Student: Which surface does this minibinder cover on its target, a DUF4145 domain-containing protein from Paenibacillus?

The target sequence is: MSKFYLVEFMENSDDYYEGILYISPGSNRRKPIKGIESYPEFNKGLVRAYNSTINVFNLGEWTATSILCRRLLEGITKSILPETEQYRPLARQLEILPNKVDLDKPILTLAHAIRIGGNLGAHFDLEKEPNYETSKYMVDLLEYLIEYLFILPHRIKELNEHIENLKNEKIDSNP

The 64-residue starting binder is: ESAFDRLRRDRKKTAKELIKMLAVIIKYFEENGLFESEEEKEELKKELKEAAEEYGVKLDVDIN

In silico complex, binder last:
Amino acid sequence: MSKFYLVEFMENSDDYYEGILYISPGSNRRKPIKGIESYPEFNKGLVRAYNSTINVFNLGEWTATSILCRRLLEGITKSILPETEQYRPLARQLEILPNKVDLDKPILTLAHAIRIGGNLGAHFDLEKEPNYETSKYMVDLLEYLIEYLFILPHRIKELNEHIENLKNEKIDSNP
Amino acid sequence: ESAFDRLRRDRKKTAKELIKMLAVIIKYFEENGLFESEEEKEELKKELKEAAEEYGVKLDVDIN
Repeated sequence: MSKFYLVEFMENSDDYYEGILYISPGSNRRKPIKGIESYPEFNKGLVRAYNSTINVFNLGEWTATSILCRRLLEGITKSILPETEQYRPLARQLEILPNKVDLDKPILTLAHAIRIGGNLGAHFDLEKEPNYETSKYMVDLLEYLIEYLFILPHRIKELNEHIENLKNEKIDSNP
Repeated sequence: ESAFDRLRRDRKKTAKELIKMLAVIIKYFEENGLFESEEEKEELKKELKEAAEEYGVKLDVDIN
């Protein structure tokens, strides 16, 4: 499996022109969260947006990654908030979010960091373009938010249901 | 100790690591001029400082 290579003689070759071939090493560099599609509150639209974000990051498209991270944050926030709140700017939606979910303070700060980092990706500015490190942090923060908002609560819900099933079996067996 | 108590404890441990990572990221944003608003920058720093104090995390970033 090739990573990439350069063909130096193509600059003065009469035969054939070859450019730089980038075979992204990221085809296996960053893997999506395993089983993300099995969490019902993380709907199919969010799964597609999340997978696209990972794919674009693995292509080394740092600006696009930052934009996609913010757009996924918007999608996540809208999936939780009532429709009456969805017209508000994202910053206001994030301040409302603790009324609907149990948020530790660092998680709200995390969400604002994604929002702010994505703003730069939305504007053309040669001096302020995202790079690998910014994009990696953005995706790391986004994945942590997904774990916190969708995965952990679902696991707790499954545990509660299992416990209740055990209690109901015991109650049913008593006279 | 319930399974819920273990999950909550794991969240708190992870929150300390998250606070450290956020401090690095916010410093990086500041050093590279990535904040669009001074008000939002100072608000985010304030929230991070409050979270760090609450969780007993020592920050490397500039704190107001």

Tutor: The site is mostly helical, with adjoining loops, and mixes nonpolar, polar and charged side chains. Every structure and outcome here is computed, and none has been checked by experiment. Each candidate is compared with the working design, meaning the best so far. Initially that is the starting binder, which has no reliable placement on the target.

Student: What does Y28F do in the binder's first helix?

Tutor: It scores level with the start and is not kept. F28, lacking the hydroxyl, rests against target T134, but the uncertain starting placement leaves no earlier contacts to compare.

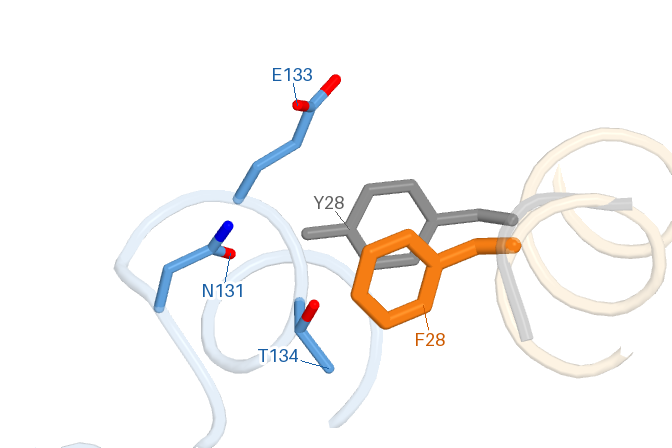
Binder mutation Y28F, with the old side chain gray, the new one orange, and target N131, E133 and T134 blue. Only one of the repeated predictions is pictured each time, with dashes for its possible hydrogen bonds; a bond that most other predictions lack is treated as absent in the text.

Student: And R11K, in the same helix?

Tutor: Again the candidate scores about the same, so R11 stays. Lysine preserves the positive charge, and the binder's placement remains too uncertain to assign contacts.

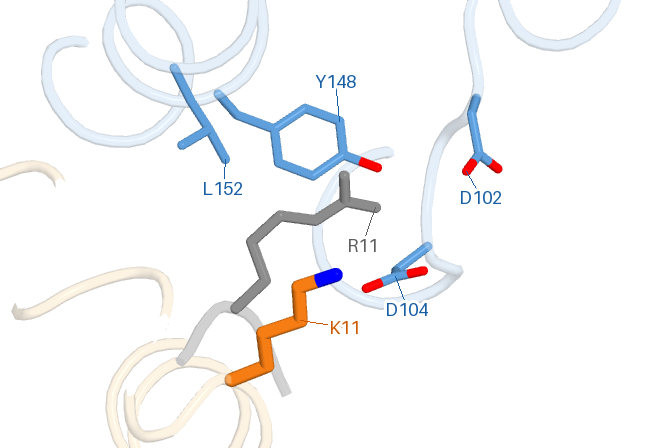
Binder mutation R11K with target D102, D104, Y148 and L152.

Student: What about E36Q in the binder's loop?

Tutor: Removing that charge scores neither above nor below the start, which remains the working design. Neither version settles into a trustworthy pose.

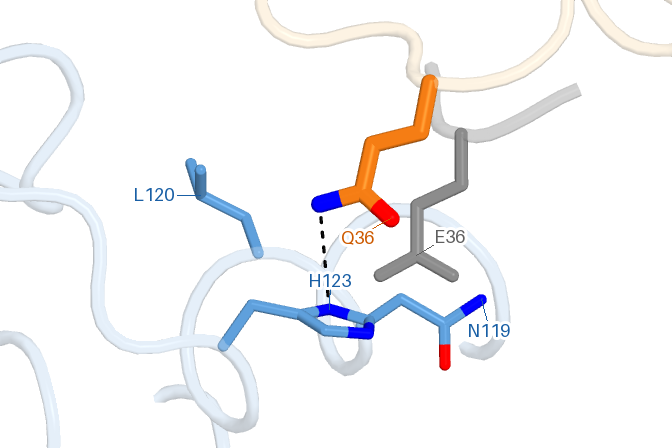
Binder mutation E36Q with target N119, L120 and H123.

Student: How does L34V fare in that loop?

Tutor: It scores far above the start and becomes the working design. A defined interface appears: V34 nestles against target I116 and L120, and its backbone hydrogen-bonds to target N119. The shorter, branched side chain may let the loop sit closely against this nonpolar patch.

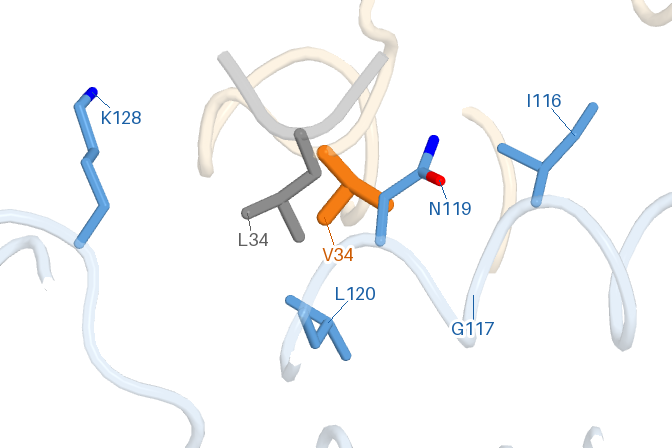
Binder mutation L34V with target I116, G117, N119, L120 and K128.

Student: What follows from A15N in the first helix?

Tutor: This candidate scores above the working design, so N15 is carried forward with V34. Alanine only grazes target P106, whereas asparagine lies against target P106 and D104 and hydrogen-bonds to the latter. The added reach plausibly helps, though contacts also shift elsewhere, with binder A51 meeting target K105.

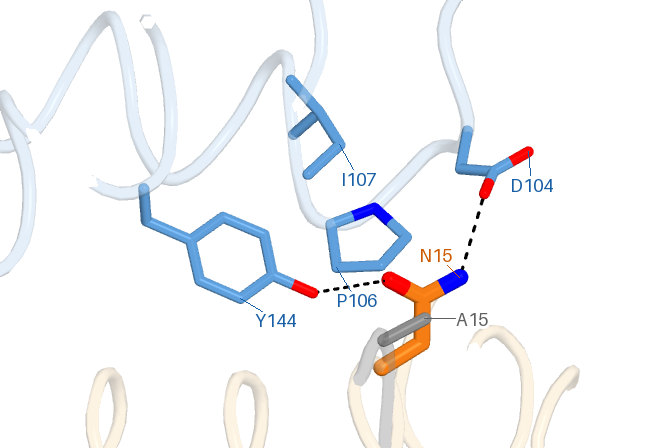
Binder mutation A15N with target D104, P106, I107 and Y144.

Student: And L48K in the second helix?

Tutor: It scores below the working design and is dropped. Both side chains merely brush target T109, so the direct contacts don't explain the decline. A charge here might disturb the binder's own packing.

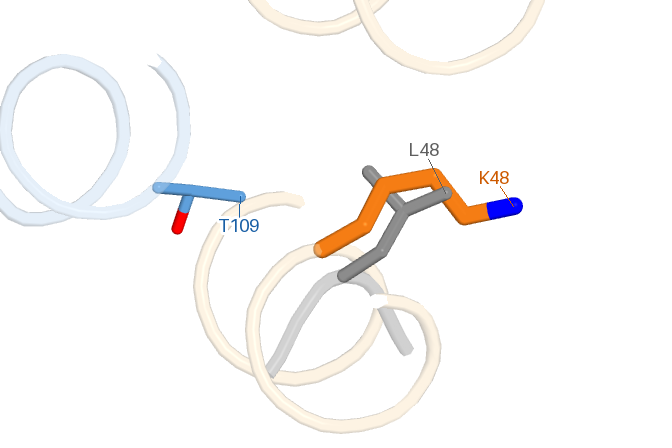
Binder mutation L48K with target T109.

Student: What about its neighbor, with E47W?

Tutor: The two designs score alike, and E47 stays. Glutamate sits near target E95, another negative charge, while tryptophan lies against target T109 and H112. That looks like a useful exchange, yet it brings no net gain.

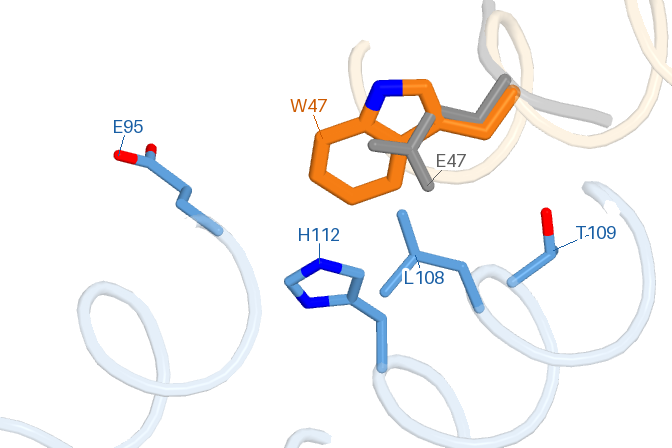
Binder mutation E47W with target E95, L108, T109 and H112.

Student: Back in the first helix, what does R11M do?

Tutor: It scores on a par with the working design and is set aside. R11 now forms salt bridges with target D102 and D104, and both touches and hydrogen-bonds to target Y148. Methionine trades these for nonpolar contact with target L152, at no apparent cost.

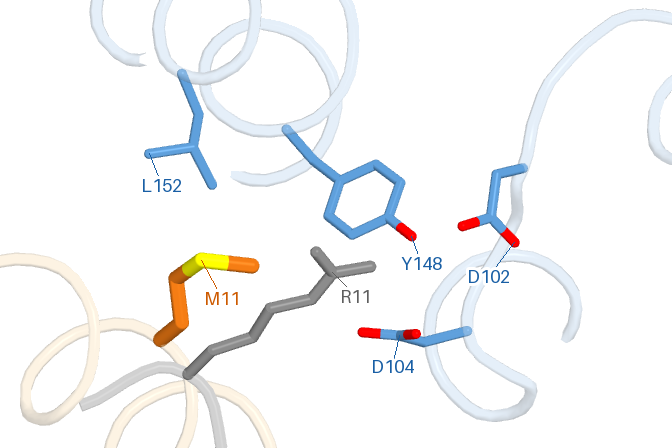
Binder mutation R11M with target D102, D104, Y148 and L152.

Student: How about E40A in the second helix?

Tutor: Alanine scores below glutamate, which is retained. E40 forms a salt bridge with target R115 and leans on target I116, while A40 has no charge and hardly reaches I116. Binder V34 also loses its backbone hydrogen bond to target N119. Any of these losses could contribute.

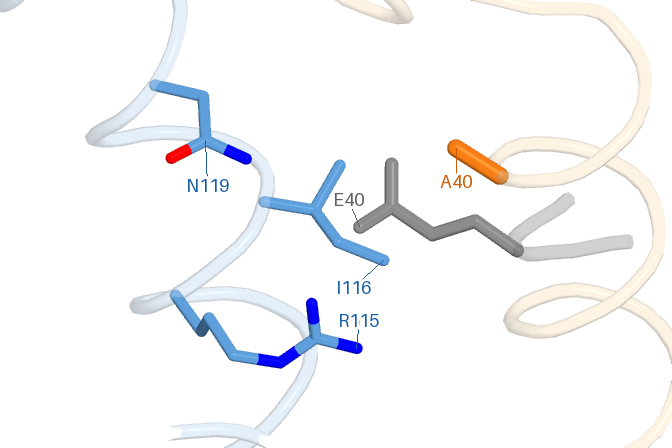
Binder mutation E40A with target R115, I116 and N119.

Student: What happens with F29M in the first helix?

Tutor: That scores below the working design, so F29 stays. The ring covers target A113, I116 and G117, but methionine misses G117. A flat ring probably suits the shallow surface that glycine leaves better than a flexible chain does.

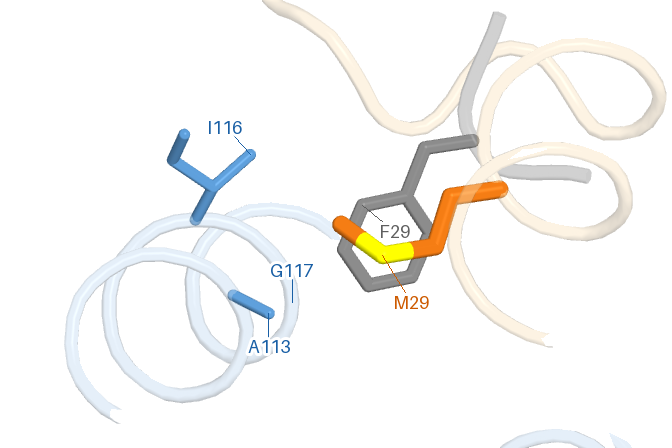
Binder mutation F29M with target A113, I116 and G117.

Student: And L44Y in the second helix?

Tutor: It scores far below the working design and is discarded. Leucine fits against target A113 and I116; tyrosine keeps A113 but exchanges I116 for target T109. The larger ring with its polar tip may fit poorly in this nonpolar space.

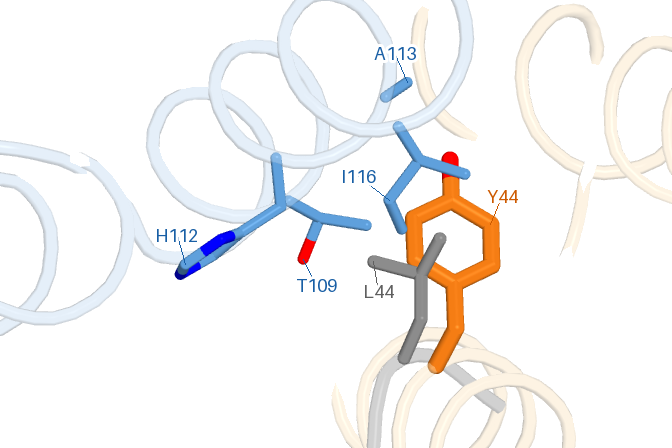
Binder mutation L44Y with target T109, H112, A113 and I116.

Student: What does R11T give?

Tutor: There is no appreciable change, and the working design stands. Threonine scarcely reaches target D104 and gives up arginine's salt bridges and hydrogen bond. Together with R11M, this suggests that those interactions add little overall, perhaps because water competes for them.

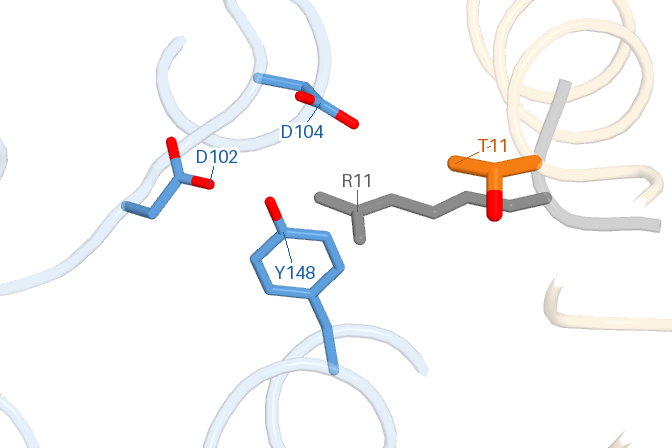
Binder mutation R11T with target D102, D104 and Y148.

Student: How does E40H compare?

Tutor: This candidate scores below the working design and is not adopted. Histidine keeps contact with target I116 but loses the salt bridge to target R115, which binder E43 picks up. As with E40A, binder F29 loses target G117, so E40 may matter partly by keeping nearby residues seated.

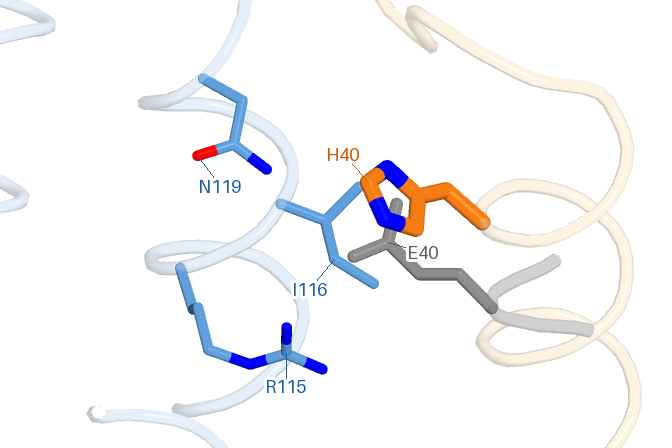
Binder mutation E40H with target R115, I116 and N119.

Student: What about N15L in the first helix?

Tutor: Leucine scores even with asparagine, so N15 remains. It loses the hydrogen bond to target D104, still touches D104 and P106, and adds target I107. Filling this space may therefore count for more than that particular bond.

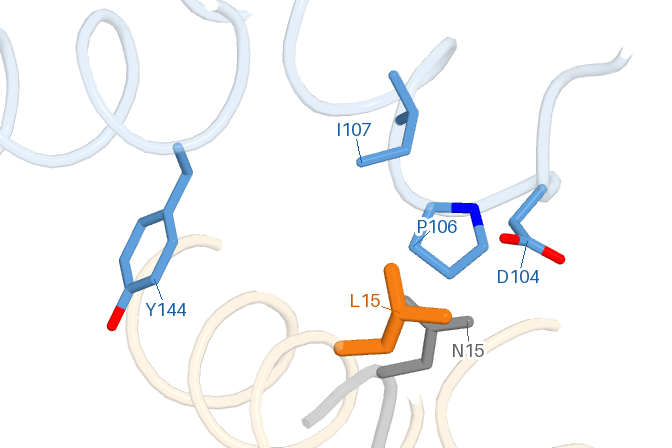
Binder mutation N15L with target D104, P106, I107 and Y144.

Student: And E50Q in the second helix?

Tutor: It scores much like the working design, which keeps E50. Glutamine still lies along target K105 but cannot form glutamate's salt bridge with it, suggesting that this charge pair is dispensable.

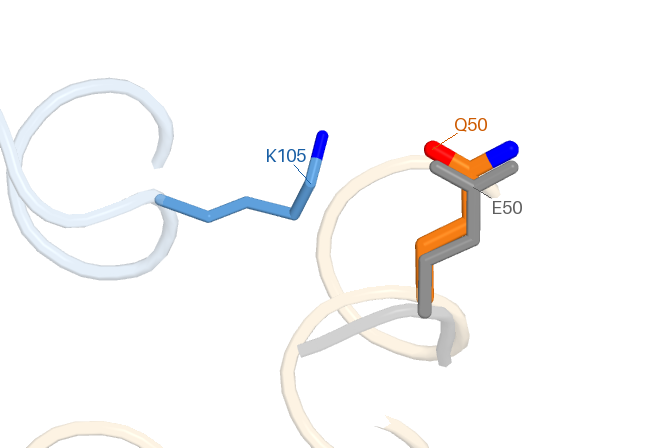
Binder mutation E50Q with target K105.

Student: What does F35Y do in the loop?

Tutor: Tyrosine scores below phenylalanine and is rejected. Either ring contacts target I116, but with tyrosine, binder V34 loses I116 and binder A51 loses target K105. Accommodating the hydroxyl may shift the binder.

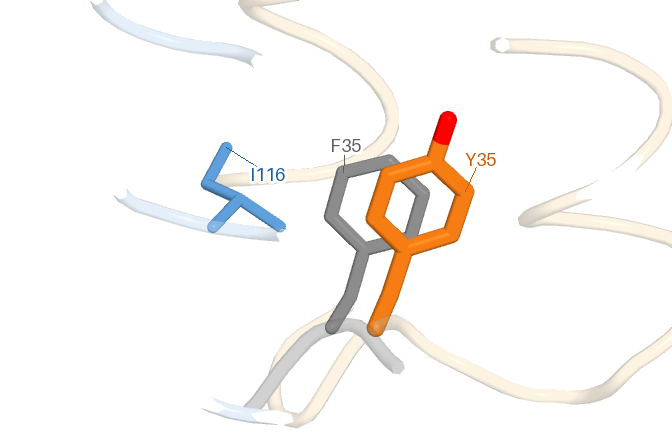
Binder mutation F35Y with target I116.

Student: How does E47M fare in the second helix?

Tutor: It scores above the working design and replaces it. Methionine removes the negative charge near target E95 and settles against target L108, T109 and H112. Tryptophan also removes that charge, without benefit, so the likelier advantage is a flexible fit that reaches L108. The gain comes despite losing the V34 backbone hydrogen bond and the salt bridges from binder E40 and E50.

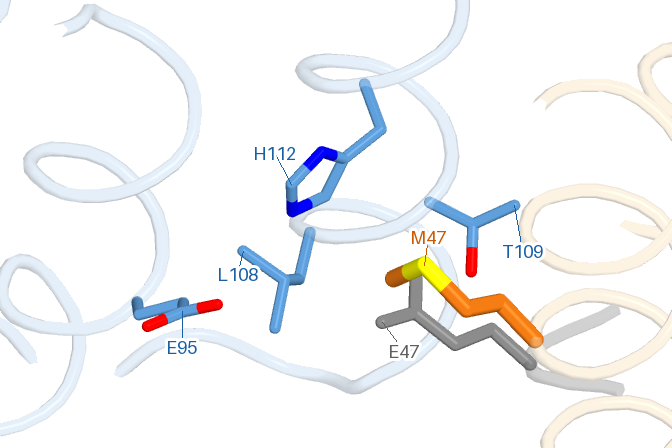
Binder mutation E47M with target E95, L108, T109 and H112.

Student: Which design is best overall?

Tutor: The one carrying L34V, A15N and E47M. It scores far above the start and has a confidently predicted interface.

Its sequence is: ESAFDRLRRDRKKTNKELIKMLAVIIKYFEENGVFESEEEKEELKKMLKEAAEEYGVKLDVDIN

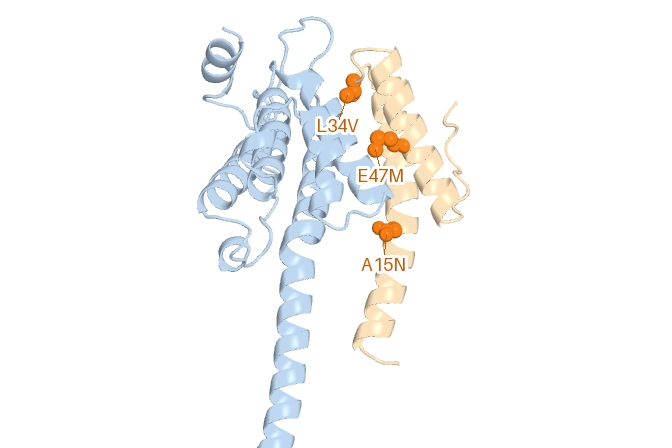
The whole final complex, with the target pale blue, the binder pale orange, and side chains that differ from the start as orange spheres.

Student: So what does this target want from a binder?

Tutor: The predictions favor well-fitted nonpolar side chains along the target's stretch from L108 to L120. On the binder, that means compact V34 against target L120, phenylalanine at 29 over A113 and G117, phenylalanine at 35 on I116, leucine at 44 against H112, A113 and I116, and flexible methionine at 47 reaching L108.

They also favor something larger than alanine at binder position 15, beside target D104 and P106, and glutamate at 40, which in the final model touches target I116 and hydrogen-bonds to N119. Binder positions 11 and 50 tolerate losing their salt bridges. The changes they disfavor are tyrosine at 35 and especially 44, methionine at 29, lysine at 48, and alanine or histidine at 40.